User: The target is bacterial ribonuclease HII: MLNVQGSLFLNEEIADFDANIPLSSVVGLDEAGRGCLAGPVVAAAVILPNDFMAEGLDDSKKLSEKQRSHLESILRKEALYRGVGIAYPKEIDAINILQASFLAMHRALAGVGATKSLELWVDGNRFKPFGNLRHRCIIQGDSRCTSIAAASILAKQYRDQLMRGAAKQFPNYGWDKNKGYPTKVHREAIITHGITSYHRRSFRLKN

The starting minibinder is: NEDEEKKQEFNEEFMDLQFEFHQALFMEQEGGEEQEEKIEKLREELQELIDEIEAYMEKIDNPEYKKHLQLMVEHLKEMLQ

Predicted starting complex, target first:
Amino acid sequence: MLNVQGSLFLNEEIADFDANIPLSSVVGLDEAGRGCLAGPVVAAAVILPNDFMAEGLDDSKKLSEKQRSHLESILRKEALYRGVGIAYPKEIDAINILQASFLAMHRALAGVGATKSLELWVDGNRFKPFGNLRHRCIIQGDSRCTSIAAASILAKQYRDQLMRGAAKQFPNYGWDKNKGYPTKVHREAIITHGITSYHRRSFRLKN
Amino acid sequence: NEDEEKKQEFNEEFMDLQFEFHQALFMEQEGGEEQEEKIEKLREELQELIDEIEAYMEKIDNPEYKKHLQLMVEHLKEMLQ
Repeated sequence: MLNVQGSLFLNEEIADFDANIPLSSVVGLDEAGRGCLAGPVVAAAVILPNDFMAEGLDDSKKLSEKQRSHLESILRKEALYRGVGIAYPKEIDAINILQASFLAMHRALAGVGATKSLELWVDGNRFKPFGNLRHRCIIQGDSRCTSIAAASILAKQYRDQLMRGAAKQFPNYGWDKNKGYPTKVHREAIITHGITSYHRRSFRLKN
Repeated sequence: NEDEEKKQEFNEEFMDLQFEFHQALFMEQEGGEEQEEKIEKLREELQELIDEIEAYMEKIDNPEYKKHLQLMVEHLKEMLQ
């Protein structure tokens, strides 16, 4: 028995964007931290086994920290391959956030070792081609595709862990909670304490 | 498939070392001799992984597996530059 989304009856999962394509033939790709005032943009690439199932997998922004941590542990155990790519604030400042997001995605793909036997499923509406690899941009892919949702979790968790580390060094910016996003706490801290080497100088940091 | 299992082992080792390396770099401003020694040790471990992957690539006949590993090696080398 299958549910209306073609998923196995016993589990709650996001609907697969194309249920006829095996998960192991797809690289899911997404990034985190594009809108932050501080820290890197992080992209993740994930290749999942064909029988992968994870209860509660969804857009990383909709999940609690506890839910994301649990799903990350499942992905660490069960993903066939995982890749992460980073673009640092100085790189973001040098080439802009859109190109830095592509750079991070390309680094994630290089880390996972993606070749042309695989198809890339990329969250969003734009992607800078990586070699001769076929790709599909899928708007809201992190809520429509298992592989992109998995990449969304890994990118978010990886970036969040890096920002928690940075918060220990610079505790006044609220990064342990806001992860570098433009919250009131973060903007007020910039006014009071100035900017750090983790801040994206090309971004509008005030207001 | 033994080659696929070995690739997955390299991927897991790379993921663990990569995170430790990135975290150490973000902590660099705390500085001092102790942090610099930690970063240098991680650079040595990443180089050892590169060497292990390149040695394994000499044993592989499958060109797609070689290409997968070569891309991984190139990324590792970029991290060390």

Every structure and binding effect discussed here is computed, not measured.

Which way does affinity move if the binder gets Q to V at position 18 and Q to D at position 23?

Model: Sharply downward, in the prediction. In the binder's first helix, Q18 hydrogen-bonds to the backbone of target V84, which valine's side chain cannot do. D23 brings a charge against the target's hydrophobic L162, and two hydrogen bonds to target Y158 disappear. Either mutation could be responsible, and the starting design remains the incumbent.

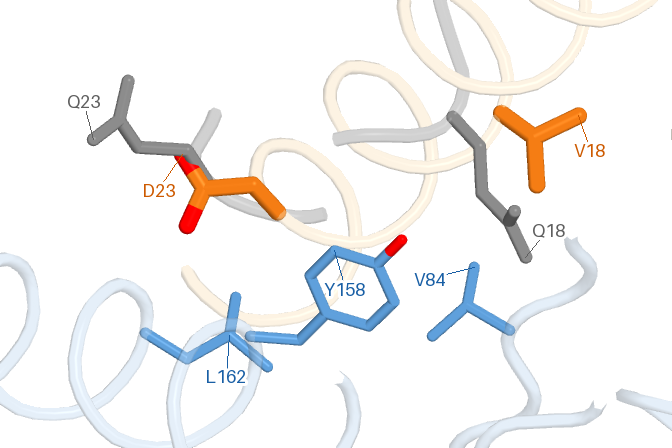
Q to V at position 18 and Q to D at position 23, old side chains gray and new orange, with target V84, Y158 and L162 in blue. Each close-up shows one of several predicted models, with close polar atoms joined by dashes; only those that persist from model to model count as bonds in the text.

User: Does Q to E at position 29, with L to K at position 71, weaken the interaction?

Model: No, the modelled interaction is essentially unaffected. Loop residue 29 gives up target F170 and S197, and residue 71, in the third helix, leaves target G113. Those contacts appear dispensable, but a tie leaves the incumbent in place.

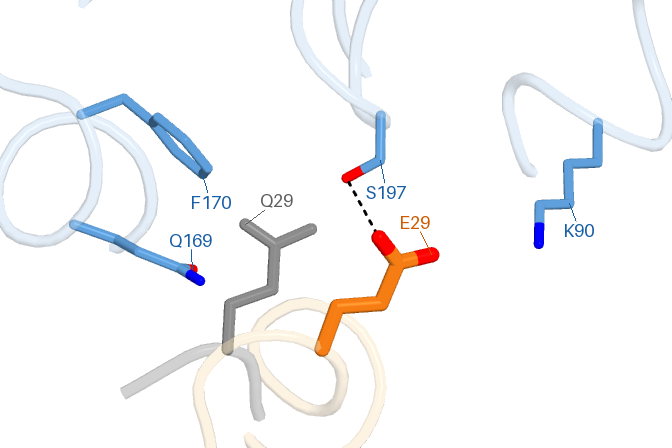
Q to E at position 29, with target Q169, F170 and S197.

User: Is it correct that F to S at position 26, with K to T at position 67, outperforms the incumbent?

Model: No, it is predicted to underperform. The binder's F26 nestles against target P40, Y88 and Y198, while serine reaches only Y198. Residue 67 keeps its contact with target T115, so losing the large hydrophobic ring is the likelier cause.

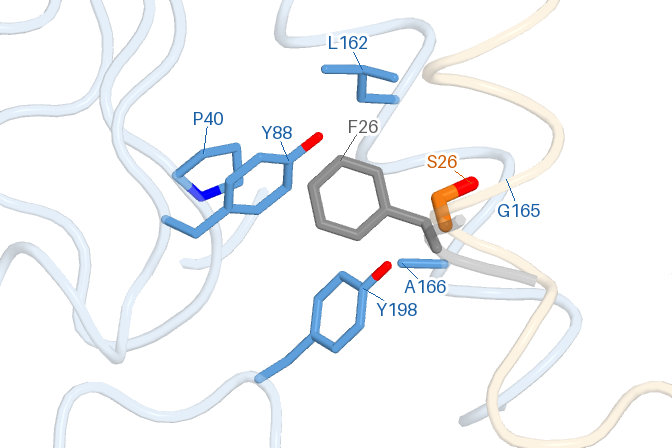
F to S at position 26, with target P40, Y88 and Y198.

User: So if I introduce N to L at position 11 and E to Q at position 12, does binding go down?

Model: No, predicted binding holds steady, though the pose shifts. L11 rests against target R82 instead of hydrogen-bonding to its backbone, while Q12 gains a hydrogen bond to target R76. The gains and losses may cancel.

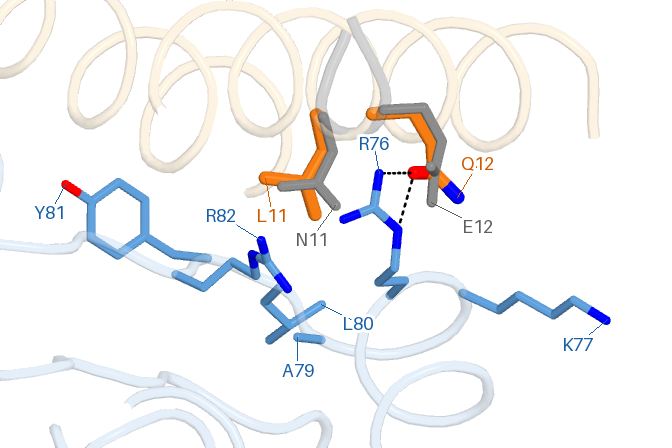
N to L at position 11 and E to Q at position 12, with target R76, Y81 and R82, the old binder overlaid on the new pose.

User: Does E to L at position 12, with H to F at position 22, give better affinity than the incumbent has?

Model: No, poorer computed affinity. L12 finds no lasting partner. F22 reaches target P40, Y88, L162 and Y198 but cannot make histidine's hydrogen bond to target Y158. The binder also shifts, so blame is hard to assign.

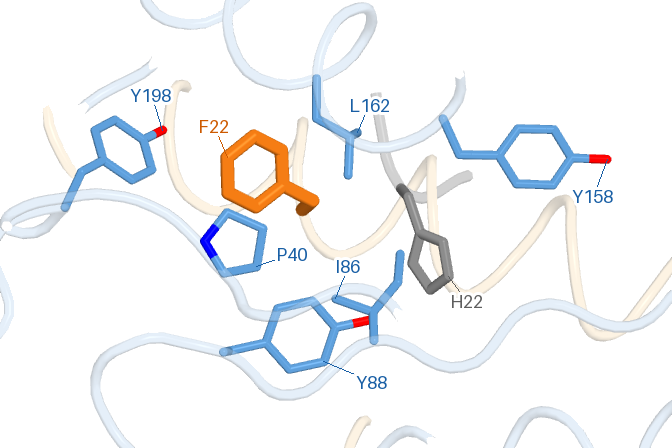
H to F at position 22, with target I86, Y88, Y158 and Y198.

User: Where does affinity go with F to A at position 26 and E to K at position 30?

Model: Downward, by prediction. A26 touches target G165 but abandons P40, Y88 and Y198, and K30 only grazes target Q169. As with serine, the result suggests that position 26 needs bulk.

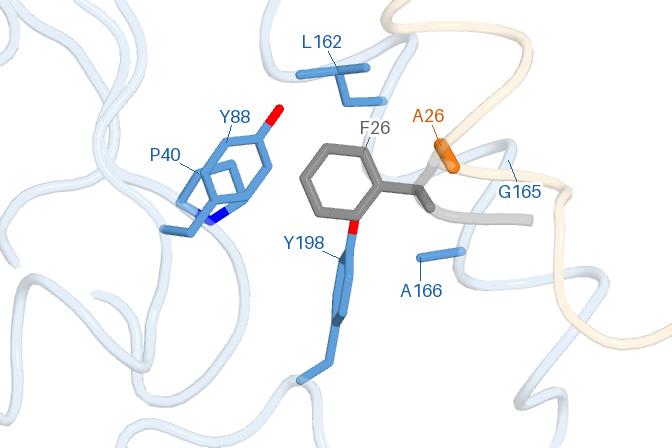
F to A at position 26, with target P40, Y88, G165 and Y198.

User: Do K to R at position 7 and E to D at position 12 weaken the interaction?

Model: No, the modelled interaction tightens, and this design becomes the incumbent. R7 keeps target Y81 and adds packing and a backbone hydrogen bond at target L80. Where E12 only brushes target R76 and R82, the shorter D12 lies against the first and forms a salt bridge with the second. Either mutation may supply the gain.

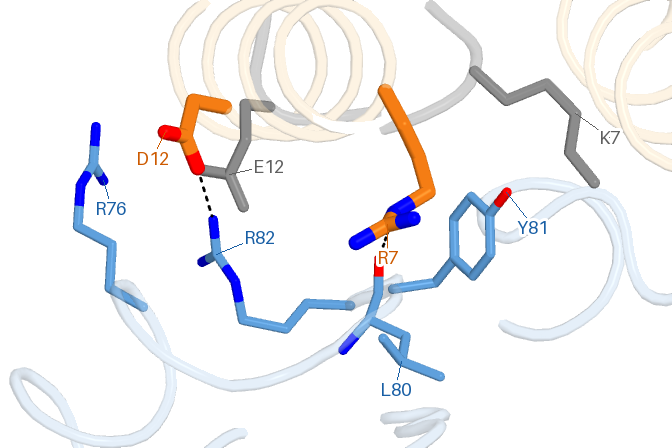
K to R at position 7 and E to D at position 12, with target R76, L80, Y81 and R82.

User: Is it fair to say that F to A at position 14, with D to A at position 16, beats the new incumbent?

Model: No, predicted performance is on par. The binder loses F14's contact with target G111 and D16's salt bridge to target R76, so neither seems essential.

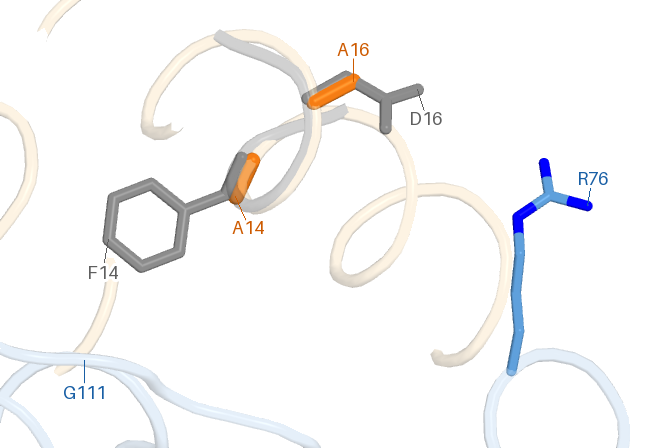
F to A at position 14 and D to A at position 16, with target R76 and G111.

User: If I introduce D to H at position 12 and E to K at position 30, does binding drop?

Model: No, it is expected to hold steady. H12 forfeits the salt bridge to target R82, while K30 settles against target Q169 and F170, hydrogen-bonding to the former's backbone. The loop may compensate, or the bridge may matter little.

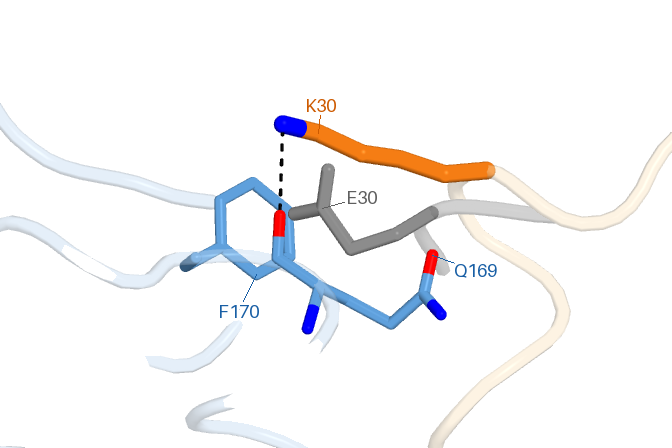
E to K at position 30, with target Q169 and F170, the old binder overlaid on the new pose.

User: Do D to W at position 12 and H to S at position 75 improve on the incumbent's affinity?

Model: No, predicted affinity is far poorer. Tryptophan loses the salt bridge to target R82 and makes only glancing contacts despite its size. In the third helix, serine gives up most of H75's packing against target R107, A110 and G111. Both losses may contribute.

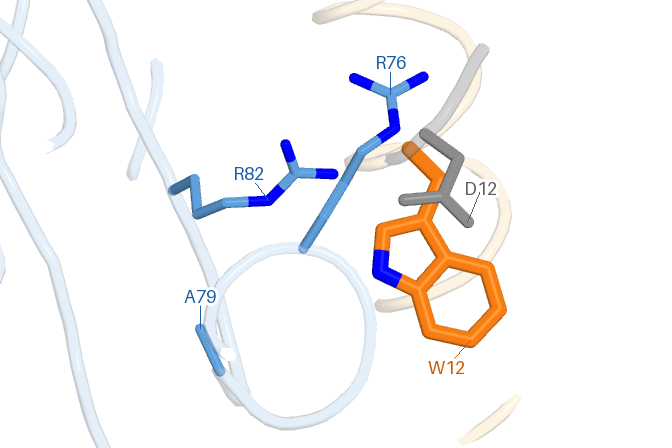
D to W at position 12, with target R76, A79 and R82.

User: Which direction does affinity take with F to M at position 26 and M to E at position 27?

Model: Upward in the prediction, making this the incumbent. M26 retains target P40, Y88 and Y198 and adds L162, whereas residue 27 hardly meets the target before or after. A flexible hydrophobic chain plausibly fits this patch better than a rigid ring, though neither mutation is tested alone.

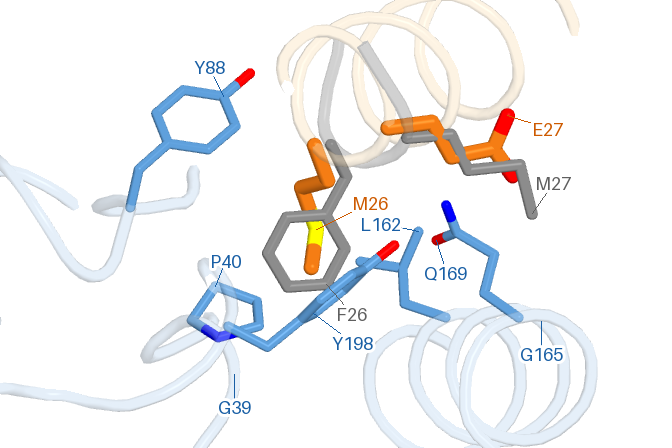
F to M at position 26 and M to E at position 27, with target P40, Y88, L162, Q169 and Y198.

User: Does Q to K at position 8, with H to A at position 68, weaken the interaction?

Model: No, the computed interaction tightens, and both mutations join the incumbent. K8 keeps a hydrogen bond to the target backbone at R76 and adds one at A79, despite the target's positive R82 nearby. A68 sheds histidine's hydrogen bonds to the backbone of target V112 and G113, and the binder's R7 takes them over, leaving target L80. Alanine may be making room for that arginine.

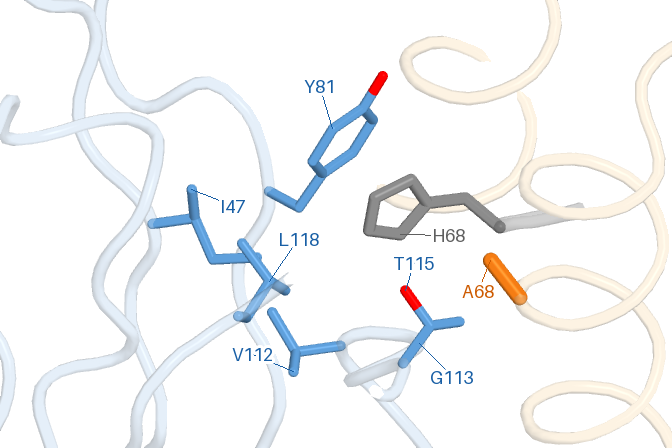
H to A at position 68, with target Y81, V112, G113 and T115.

User: Is it correct that Q to T at position 29, with K to E at position 67, outperforms this incumbent?

Model: No, the two are predicted to be level. T29 drops the hydrogen bond to target S197, while E67 stays against target T115 and bonds to the backbone of target K116. Both positions seem tolerant.

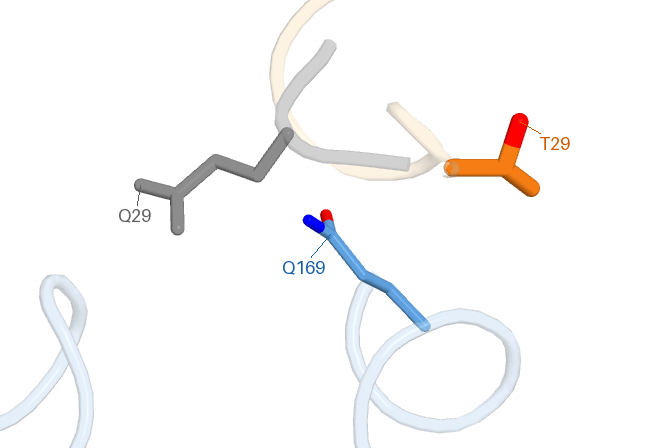
Q to T at position 29, with target Q169, the old binder overlaid on the new pose.

User: So with Q to L at position 18 and E to T at position 78, does binding go down?

Model: Yes, predicted binding drops. L18 still touches target V84 but loses the hydrogen bond to its backbone, and T78 loses the salt bridge to target R107. The echo of valine at position 18 suggests that glutamine's amide matters, although the bridge may count too.

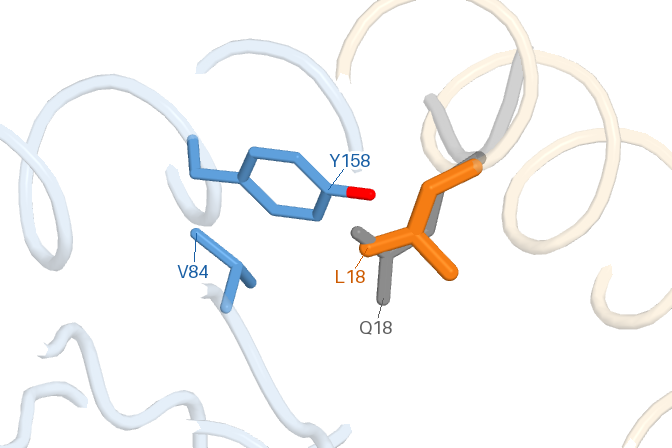
Q to L at position 18, with target V84 and Y158.

User: Does Q to T at position 29, with H to Q at position 75, give better affinity than the incumbent has?

Model: No, about equal modelled affinity. T29 again lets go of target S197. Q75 lacks the hydrogen bond that the incumbent's H75 makes to the backbone of target V84, but unlike serine it stays against target R107, which may be enough.

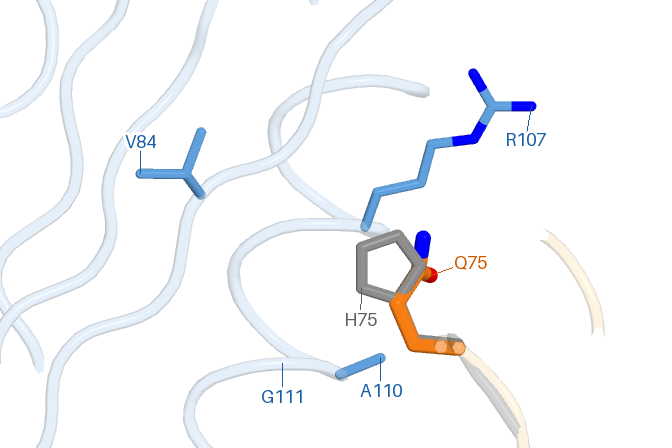
H to Q at position 75, with target V84, R107, A110 and G111.

User: Which design comes out best overall?

Model: The incumbent carrying R7, K8, D12, M26, E27 and A68, which is predicted to bind far better than the start, with a confidently modelled interface: NEDEEKRKEFNDEFMDLQFEFHQALMEEQEGGEEQEEKIEKLREELQELIDEIEAYMEKIDNPEYKKALQLMVEHLKEMLQ

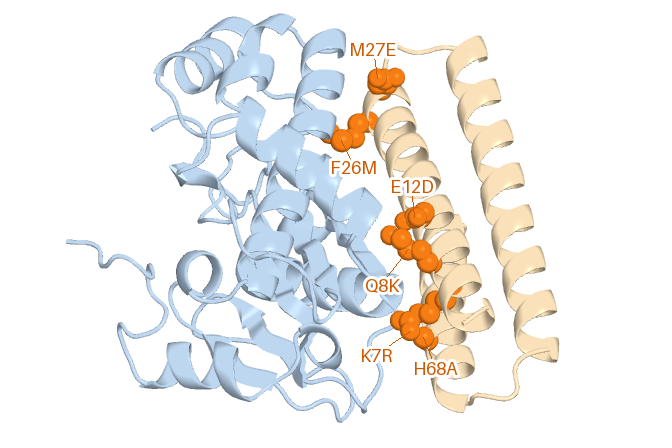
The final complex, target pale blue and binder pale orange, with side chains that differ from the start as orange spheres.

User: What does this target want from a binder?

Model: The predictions favor a first helix that combines hydrophobic packing with hydrogen bonds to the target's backbone. Position 26 suits a sizeable hydrophobic side chain, such as methionine, against target P40, Y88, L162 and Y198. The binder's M15 and F19 also pack at the interface, though neither is varied. Favored polar residues are glutamine at 18, histidine at 22, long basic donors at 7 and 8, and aspartate at 12 facing target R82, where histidine also seems tolerated. In the third helix, the predictions favor a small residue at 68 and side chains that reach target R107: histidine or glutamine at 75, and glutamate at 78.

They disfavor designs with small residues at 26 or 75, aliphatic ones at 18, phenylalanine at 22, or bulky hydrophobic ones at 12. Because the mutations come in pairs, each single-position preference remains an inference.